A tryptophan in a strand of a bacterial WxcM-like domain-containing protein marks the site considered here, a patch of aromatic and aliphatic side chains bordered by polar ones. The binder is a nanobody.

Target: MKPIPKHSDERGFLIEFLREDENILNFKGQVYASTISPGDIRGNHYHNEKTEIFCVLKGKLKVLIQNINSNKVDEFILDGNKEDLDRLLVPPKFAHTFTNIGNEEVILLAWGNKVHNHEDPDQYEFIIKKQ

Starting nanobody: EVQLVESGGGLVQPGGSLRLSCAASGSTSNIIRTAWYRQAPGKGRELVAGIILGLDPNYADSVKGRFTISRDNAKNTLYLQMNSLRPEDTAVYYCAFGDLGISTGSNMKYWGQGTLVTVSS

Computed backbone of the complex, before any changes:
Amino acid sequence: MKPIPKHSDERGFLIEFLREDENILNFKGQVYASTISPGDIRGNHYHNEKTEIFCVLKGKLKVLIQNINSNKVDEFILDGNKEDLDRLLVPPKFAHTFTNIGNEEVILLAWGNKVHNHEDPDQYEFIIKKQ
Amino acid sequence: EVQLVESGGGLVQPGGSLRLSCAASGSTSNIIRTAWYRQAPGKGRELVAGIILGLDPNYADSVKGRFTISRDNAKNTLYLQMNSLRPEDTAVYYCAFGDLGISTGSNMKYWGQGTLVTVSS
Repeated sequence: MKPIPKHSDERGFLIEFLREDENILNFKGQVYASTISPGDIRGNHYHNEKTEIFCVLKGKLKVLIQNINSNKVDEFILDGNKEDLDRLLVPPKFAHTFTNIGNEEVILLAWGNKVHNHEDPDQYEFIIKKQ
Repeated sequence: EVQLVESGGGLVQPGGSLRLSCAASGSTSNIIRTAWYRQAPGKGRELVAGIILGLDPNYADSVKGRFTISRDNAKNTLYLQMNSLRPEDTAVYYCAFGDLGISTGSNMKYWGQGTLVTVSS
């Protein structure tokens, strides 16, 4: 999926995170946001059924991703300071770990194609070991 | 490395059917996007149908209800079943695979050579 532009003026910016006319999404699920302090880590898990799409609105986030059936670890940077913001899709059975590698609070925006069920969260711990 | 080889193209009358196959070889463990594209003579390449792992298949409006994309993971093969074919479906059809990655334009990394589909009376 392609980068999304920031529509900026003196008051701030607007992004269109996900659009129906992109022809790659169904509209079921939820959107959430979270923050990550400098040096902190989130994730260390995978989902069996949920697909998620992530975008960083502020700060700089290192993402480690591993298919749980493979030893290959991929690394990505999501940088909220870019003019066009990247999005990262994480399918089921891909473990992911987020580390704030910058000096400011990260604001992470996410969509998942399943609503979070607090009693059965579809979340399985997996710690990615980088060589 | 992933290598893709399409087959199943040919000449067919309007209203007919064809089934395209795309055989993949190499390491596909990080392939999360698979799709069929087509390019008619004198036109740009367009998405026909796609599967993103964990999401429902998507289709171009012009082919919804007539075409079906599917993947056999055991055979490492992507299919396009094309029914009720029309002359405007005439094009070279390409399969494409994309691996895990951040958004950067098209997202497809590996492309087949293409297979010609001609729909003509």

All structures and outcomes here are computed, judged at the predicted interface rather than measured. Numbering runs sequentially along each chain, not by an antibody scheme. Each round mutates the parent sequence, the best nanobody so far, and is compared with it.

At the start, the nanobody's Leu55 in CDR2 rests against that tryptophan, the target's Trp111. Ile32 in CDR1 and Leu100 in CDR3 share the target's Phe94, while Ser29 and Asn30 in CDR1 add hydrogen bonds.

Q: What comes of arginine in place of Asn30, tyrosine in place of Ile102 and proline in place of Thr104?

A: This variant is expected to be a much weaker binder, with no reliable placement on the target. In the parent, Asn30 hydrogen-bonds to the target's Asp74, Ile102 lies against its Phe76, Asp86 and Leu88, and Thr104 only grazes its Met1. Proline may constrain CDR3, but no single mutation can be blamed.

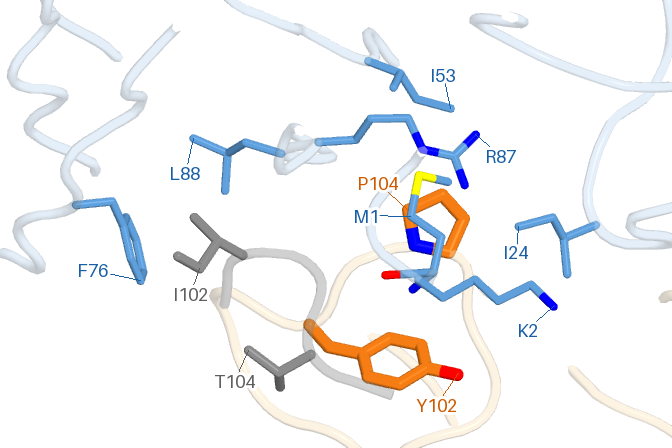
Tyrosine in place of Ile102 and proline in place of Thr104, overlaid on the parent's pose near target Met1, Phe76 and Leu88, with old side chains gray, new ones orange and target residues blue. The close-ups each come from a single predicted structure, whose polar contacts are dashed; the discussion ignores those that don't recur across predictions.

Q: And tyrosine in place of Ile102, paired with valine in place of Asn58?

A: The pair is computed to be about neutral, so the parent stays. Valine in CDR2 cannot keep the asparagine's hydrogen bond to the target's Asn23 backbone. Tyr102 leaves the target's Leu88 but touches Ile77 and hydrogen-bonds to its backbone. Gains and losses may cancel, and tyrosine alone seems unlikely to explain the previous round.

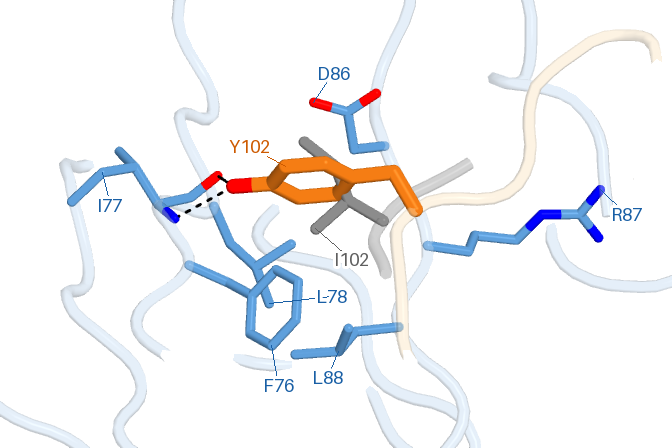
Tyrosine in place of Ile102, with target Phe76, Ile77 and Asp86.

Q: How does leucine in place of Ile32 fare with serine in place of Gly105?

A: The combination is computed to be strongly unfavorable, and no dependable complex emerges. Ile32 had fitted against the target's Pro91 and Phe94, where leucine's different branching may matter. Gly105 hardly reaches the target, but CDR3 may need its flexibility here.

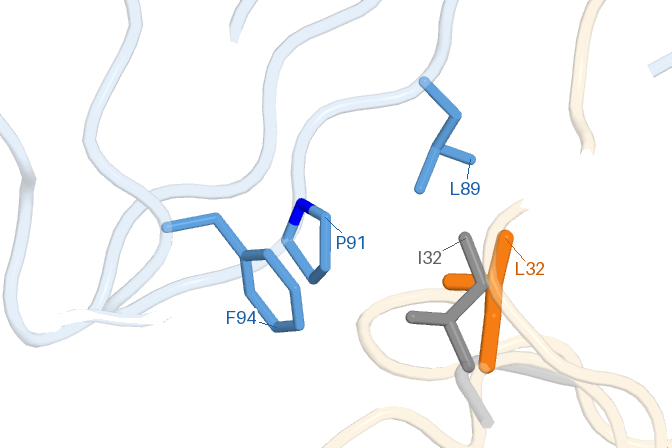
Leucine in place of Ile32, with target Leu89, Pro91 and Phe94.

Q: Suppose we put proline in place of Leu55 and phenylalanine in place of Leu100?

A: A far weaker binder is expected, its position uncertain. Leu55 had covered the target's Thr51, Trp111 and Asn113, and Leu100 its Ile65, Asp74, Phe76 and Phe94. Proline restricts the backbone and phenylalanine needs more room, so either could disturb a well-fitted patch.

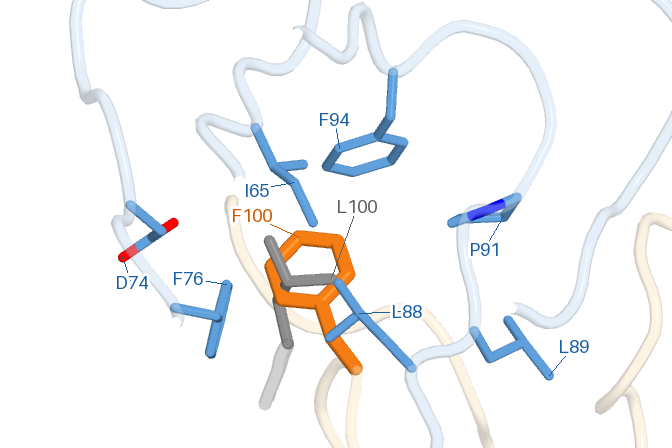
Phenylalanine in place of Leu100, with target Ile65, Phe76 and Phe94.

Q: What about threonine in place of Ile32, tryptophan in place of Leu55 and leucine in place of Gly101?

A: These are computed to be highly unfavorable, and the nanobody finds no convincing orientation. Threonine brings a hydroxyl to a nonpolar contact, tryptophan adds bulk beside the target's Trp111, and leucine goes where glycine had just skimmed the target's Phe76 and Leu88. Any of these could contribute.

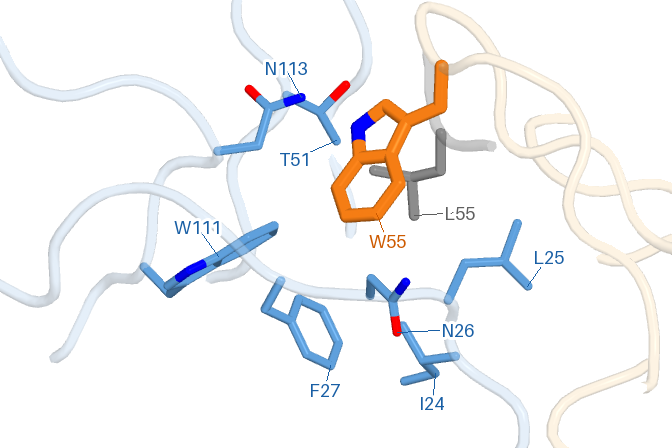
Tryptophan in place of Leu55, with target Thr51, Trp111 and Asn113.

Q: Within CDR2, what follows from lysine in place of Gly54 and methionine in place of Leu55?

A: Much weaker binding is expected, with no trustworthy model of the complex. The backbone of Gly54 had hydrogen-bonded to the target's Thr51 and Asn113. Glycine permits turns and close approaches that other residues resist, so lysine is a plausible cause, though methionine is not cleared.

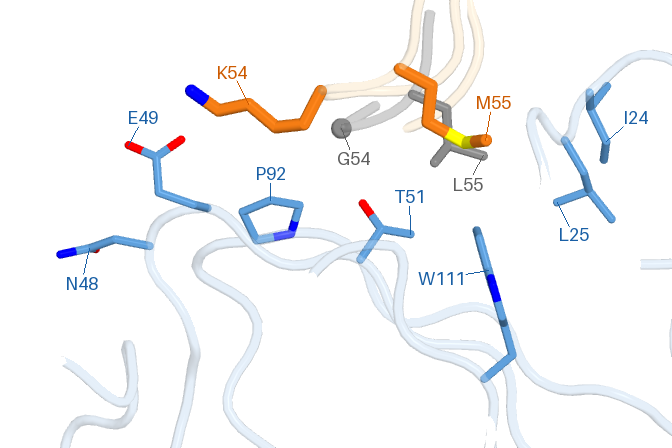
Lysine in place of Gly54 and methionine in place of Leu55, with target Glu49, Thr51 and Trp111.

Q: Now take lysine in place of Arg33, tyrosine in place of Leu100 and glutamine in place of Gly101. What happens?

A: The set is computed to be strongly unfavorable, leaving the binding orientation unresolved. Arg33 and Gly101 had only marginal contacts, whereas Leu100 was well surrounded. Both aromatic replacements at position 100 have now accompanied a large loss, suggesting limited room beside the target's Phe94.

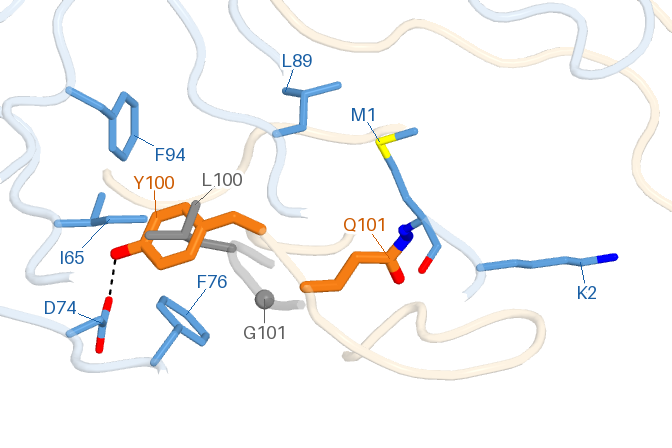
Tyrosine in place of Leu100 and glutamine in place of Gly101, with target Ile65, Phe76 and Phe94.

Q: What do isoleucine in place of Leu100 and aspartate in place of Ser103 do?

A: This variant is expected to be a stronger binder and becomes the parent sequence. The contacts do not explain why. Ile100 keeps only the target's Phe94 as a steady partner. Asp103 gives up serine's backbone hydrogen bond with the target's Arg87 and sits near its Asp86, a like charge.

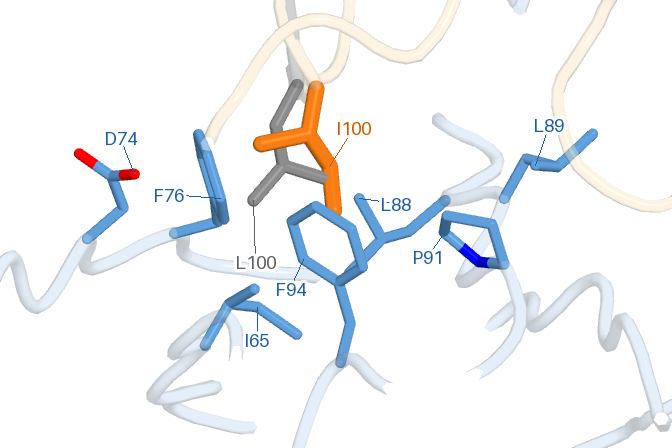
Isoleucine in place of Leu100, with target Ile65, Phe76 and Phe94.

Q: How does this parent take phenylalanine in place of Leu55 and arginine in place of Thr104?

A: It is expected to become a much weaker binder. The ring reaches beyond the target's Thr51 to Leu25, Leu89 and Trp111, but neighboring Gly54 loses both backbone hydrogen bonds. Arg104 also drops threonine's hydrogen bond to the target's Met1 backbone. The extra nonpolar contact may come at the cost of displacing CDR2.

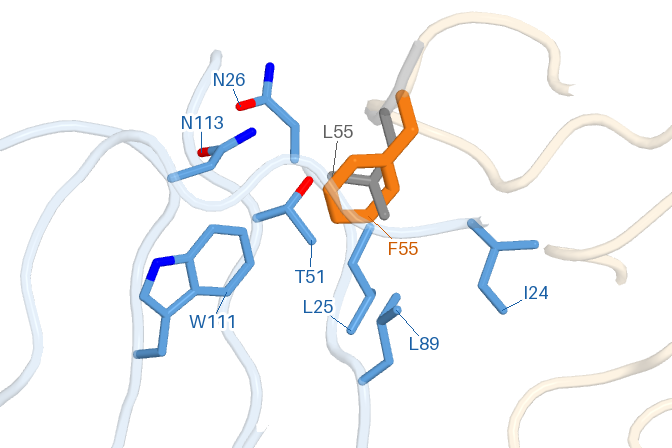
Phenylalanine in place of Leu55, with target Leu25, Thr51, Leu89 and Trp111.

Q: What of lysine in place of Ile52 and valine in place of Thr104?

A: Together they are computed to be very unfavorable. Lys52 in CDR2 keeps the target's Leu89 and adds Ile24, but brings a charge to hydrocarbon neighbors. Val104 touches the target's Met1, yet lacks the hydroxyl that bonded to its backbone. Both changes plausibly cost something.

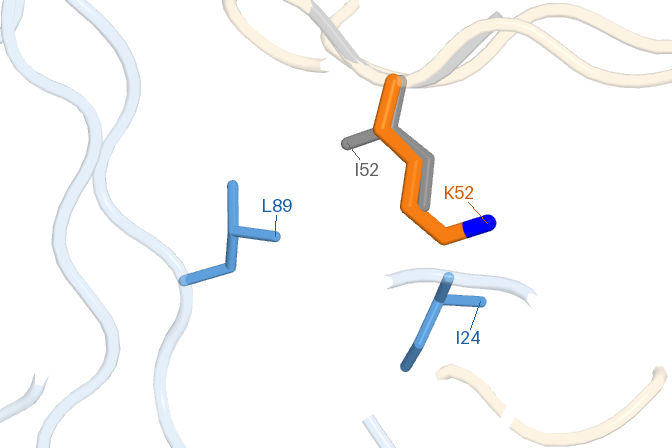
Lysine in place of Ile52, with target Ile24 and Leu89.

Q: Consider valine in place of Leu53, phenylalanine in place of Leu55 and valine in place of Ile100. How do they fare?

A: A far weaker binder is expected. Val53 retains the target's Pro91, and Val100 keeps its Phe94 while adding Ile65. Phe55 again spreads across more surface, and Gly54 again loses its hydrogen bond to the target's Thr51. The repetition casts suspicion on the ring, without isolating it.

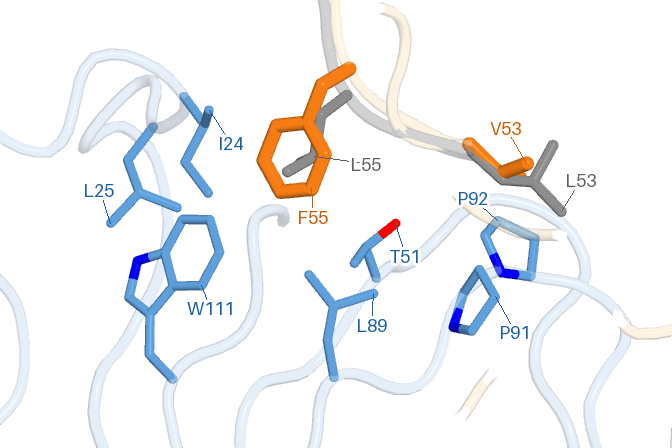
Phenylalanine in place of Leu55 and valine in place of Leu53, with target Thr51, Pro91 and Trp111.

Q: What results from aspartate in place of Ser29, methionine in place of Thr34 and leucine in place of Gly105?

A: The trio is computed to be favorable, and all three carry forward. Asp29 preserves the backbone hydrogen bond to the target's Asn67 and adds contact with its Ser70. Leu105 settles against the target's Met1, which glycine only brushed, while position 34 has no lasting target contact before or after. The hydrogen bond to the target's Thr51 passes from Gly54 to Leu53. The added contacts may account for the gain.

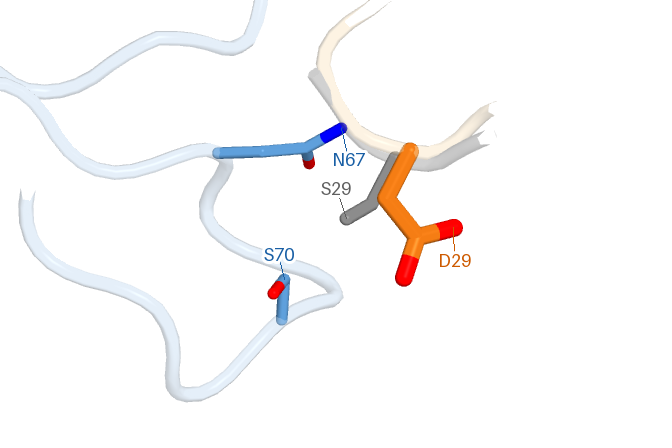
Aspartate in place of Ser29, with target Asn67 and Ser70.

Q: And phenylalanine in place of Ile32, with serine in place of Asp56?

A: This pair is computed to be strongly unfavorable. Phe32 keeps the target's Pro91 but trades Phe94 for Leu89. Position 56 in CDR2 scarcely meets the target's Asn26 either way. Every replacement of Ile32 so far has accompanied a large loss, suggesting that its particular shape matters.

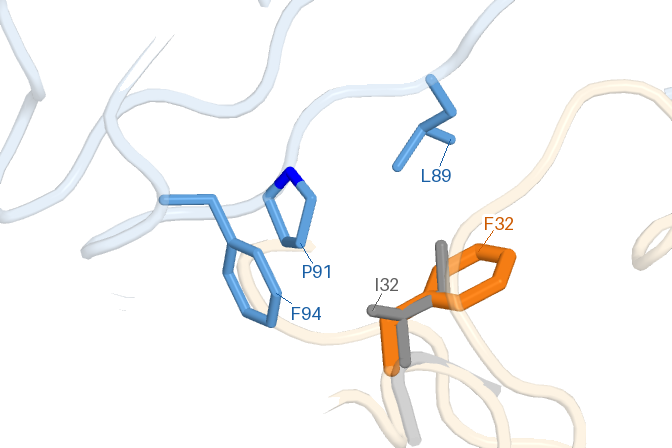
Phenylalanine in place of Ile32, with target Leu89, Pro91 and Phe94.

Q: Where do leucine in place of Asp29, lysine in place of Gly101 and phenylalanine in place of Leu105 lead?

A: To a variant expected to be a much weaker binder. Leu29 holds the backbone bond to the target's Asn67 but shifts from Ser70 to Asn69, and neighboring Asn30 loses its bond to the target's Asp74. Phe105 leaves the target's Met1, and Lys101 gains nothing. Both CDR1 and CDR3 seem to loosen.

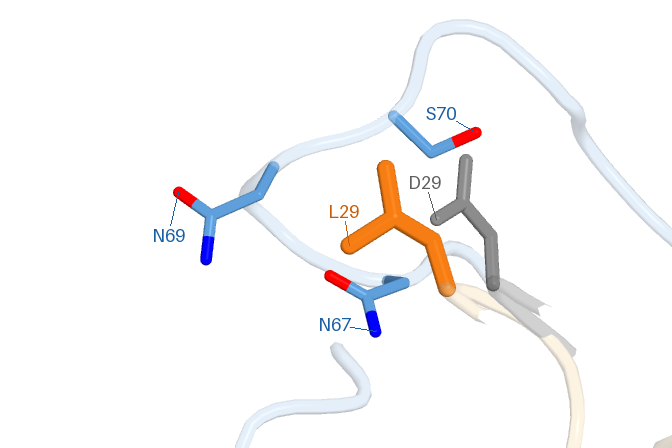
Leucine in place of Asp29, with target Asn67, Asn69 and Ser70.

Q: What happens with arginine in place of Asn30 and glutamate in place of Asp99?

A: The result is expected to be a stronger binder and takes over as parent. Arg30 replaces the hydrogen bond to the target's Asp74 with a salt bridge, and Asp29 gains another with the target's Lys72. Position 99 in CDR3 makes no consistent target contact either way, so the paired charges are the likelier explanation. The same arginine appeared in the first round, where different companions and a different parent may have masked its value.

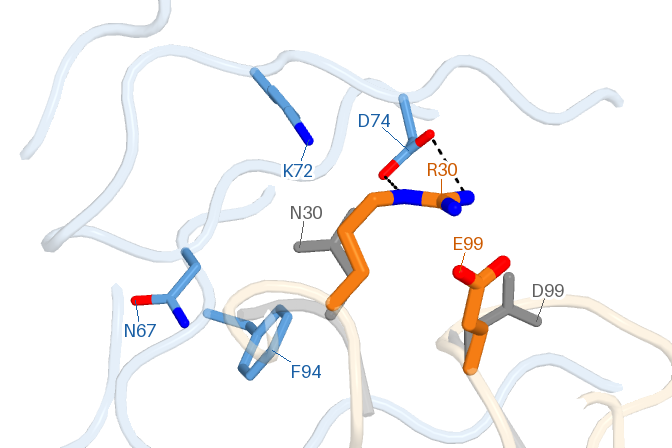
Arginine in place of Asn30 and glutamate in place of Asp99, with target Lys72 and Asp74.

Q: How about phenylalanine in place of Arg30 and glutamate in place of Gly101?

A: These are computed to be unfavorable. Phe30 touches the target's Ile65, Lys72, Asp74 and Phe94, but both CDR1 salt bridges disappear. Glu101 stays at the margin of the interface. Matching charges appears to suit this edge better than covering it with a ring.

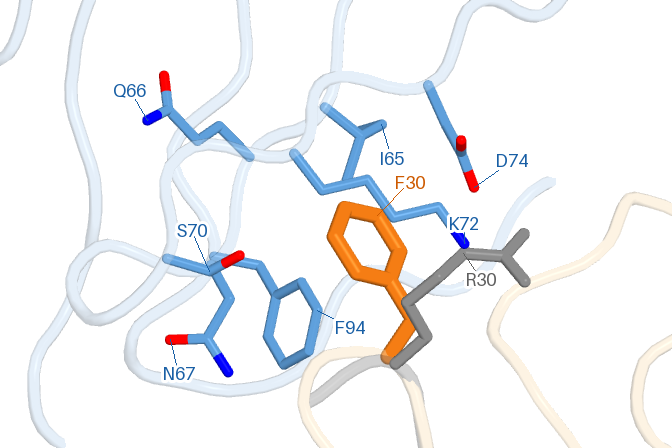
Phenylalanine in place of Arg30, with target Ile65, Lys72, Asp74 and Phe94.

Q: What do valine in place of Ile102 and asparagine in place of Asp103 bring?

A: Binding is expected to be about the same, and the parent is retained. Val102 keeps the target's Asp86 and adds Phe76. Where aspartate merely skimmed the target's Met1, Asn103 hydrogen-bonds to its Asp86 and Arg87 backbone. These extra contacts bring no clear gain, so this part of CDR3 seems tolerant.

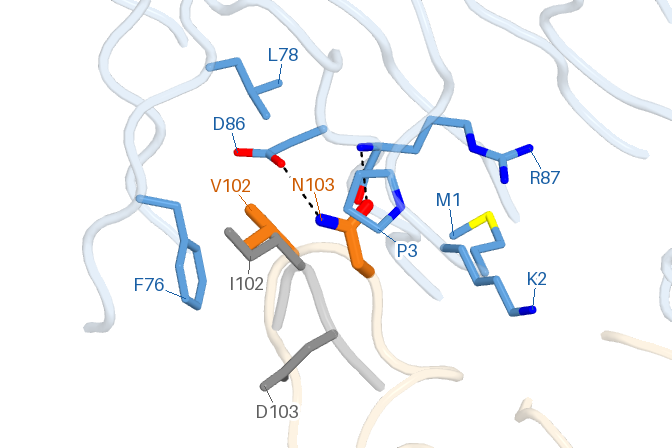
Valine in place of Ile102 and asparagine in place of Asp103, with target Phe76, Asp86 and Arg87.

The best design overall comes from round fifteen and carries Asp29, Arg30, Met34, Glu99, Ile100, Asp103 and Leu105. It is expected to be a much stronger binder than the start, and its interface is modelled with confidence.

Final nanobody: EVQLVESGGGLVQPGGSLRLSCAASGSTDRIIRMAWYRQAPGKGRELVAGIILGLDPNYADSVKGRFTISRDNAKNTLYLQMNSLRPEDTAVYYCAFGEIGIDTLSNMKYWGQGTLVTVSS

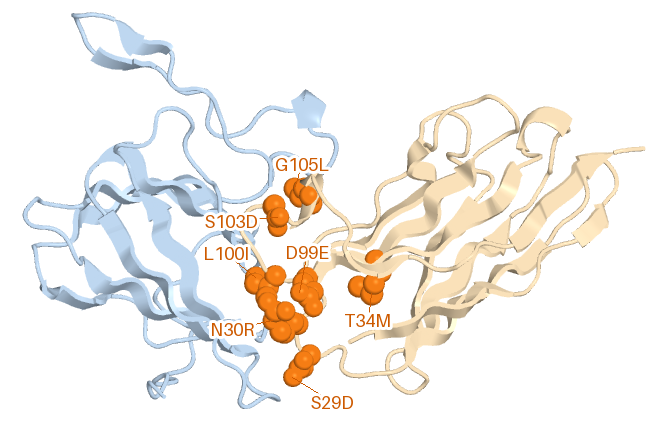
The final complex, with the target pale blue, the nanobody pale orange and side chains that differ from the start as orange spheres.

For this target, the predictions favor a snug aliphatic core. Ile32 meets the target's Pro91 and Phe94, Ile100 its Ile65, Phe76 and Phe94, Ile52 its Ile24 and Leu89, and Leu55 its Thr51, Trp111 and Asn113. The backbones of Leu53 and Gly54 anchor CDR2 to the target's Thr51 and Asn113. At the edges, the predictions favor an acid at position 29 facing the target's Lys72, arginine at 30 facing its Asp74, and leucine at 105 against its Met1 and Ile24. Positions 102 and 103 allow more variety.

Since mutations always came in groups, the cautions are inferences: avoid aromatic rings at nanobody positions 32, 55 and 100, a charge at 52, and large side chains in place of Gly54 or Gly101. The predictions favor fitted shapes and matched charges over simply touching more of the target.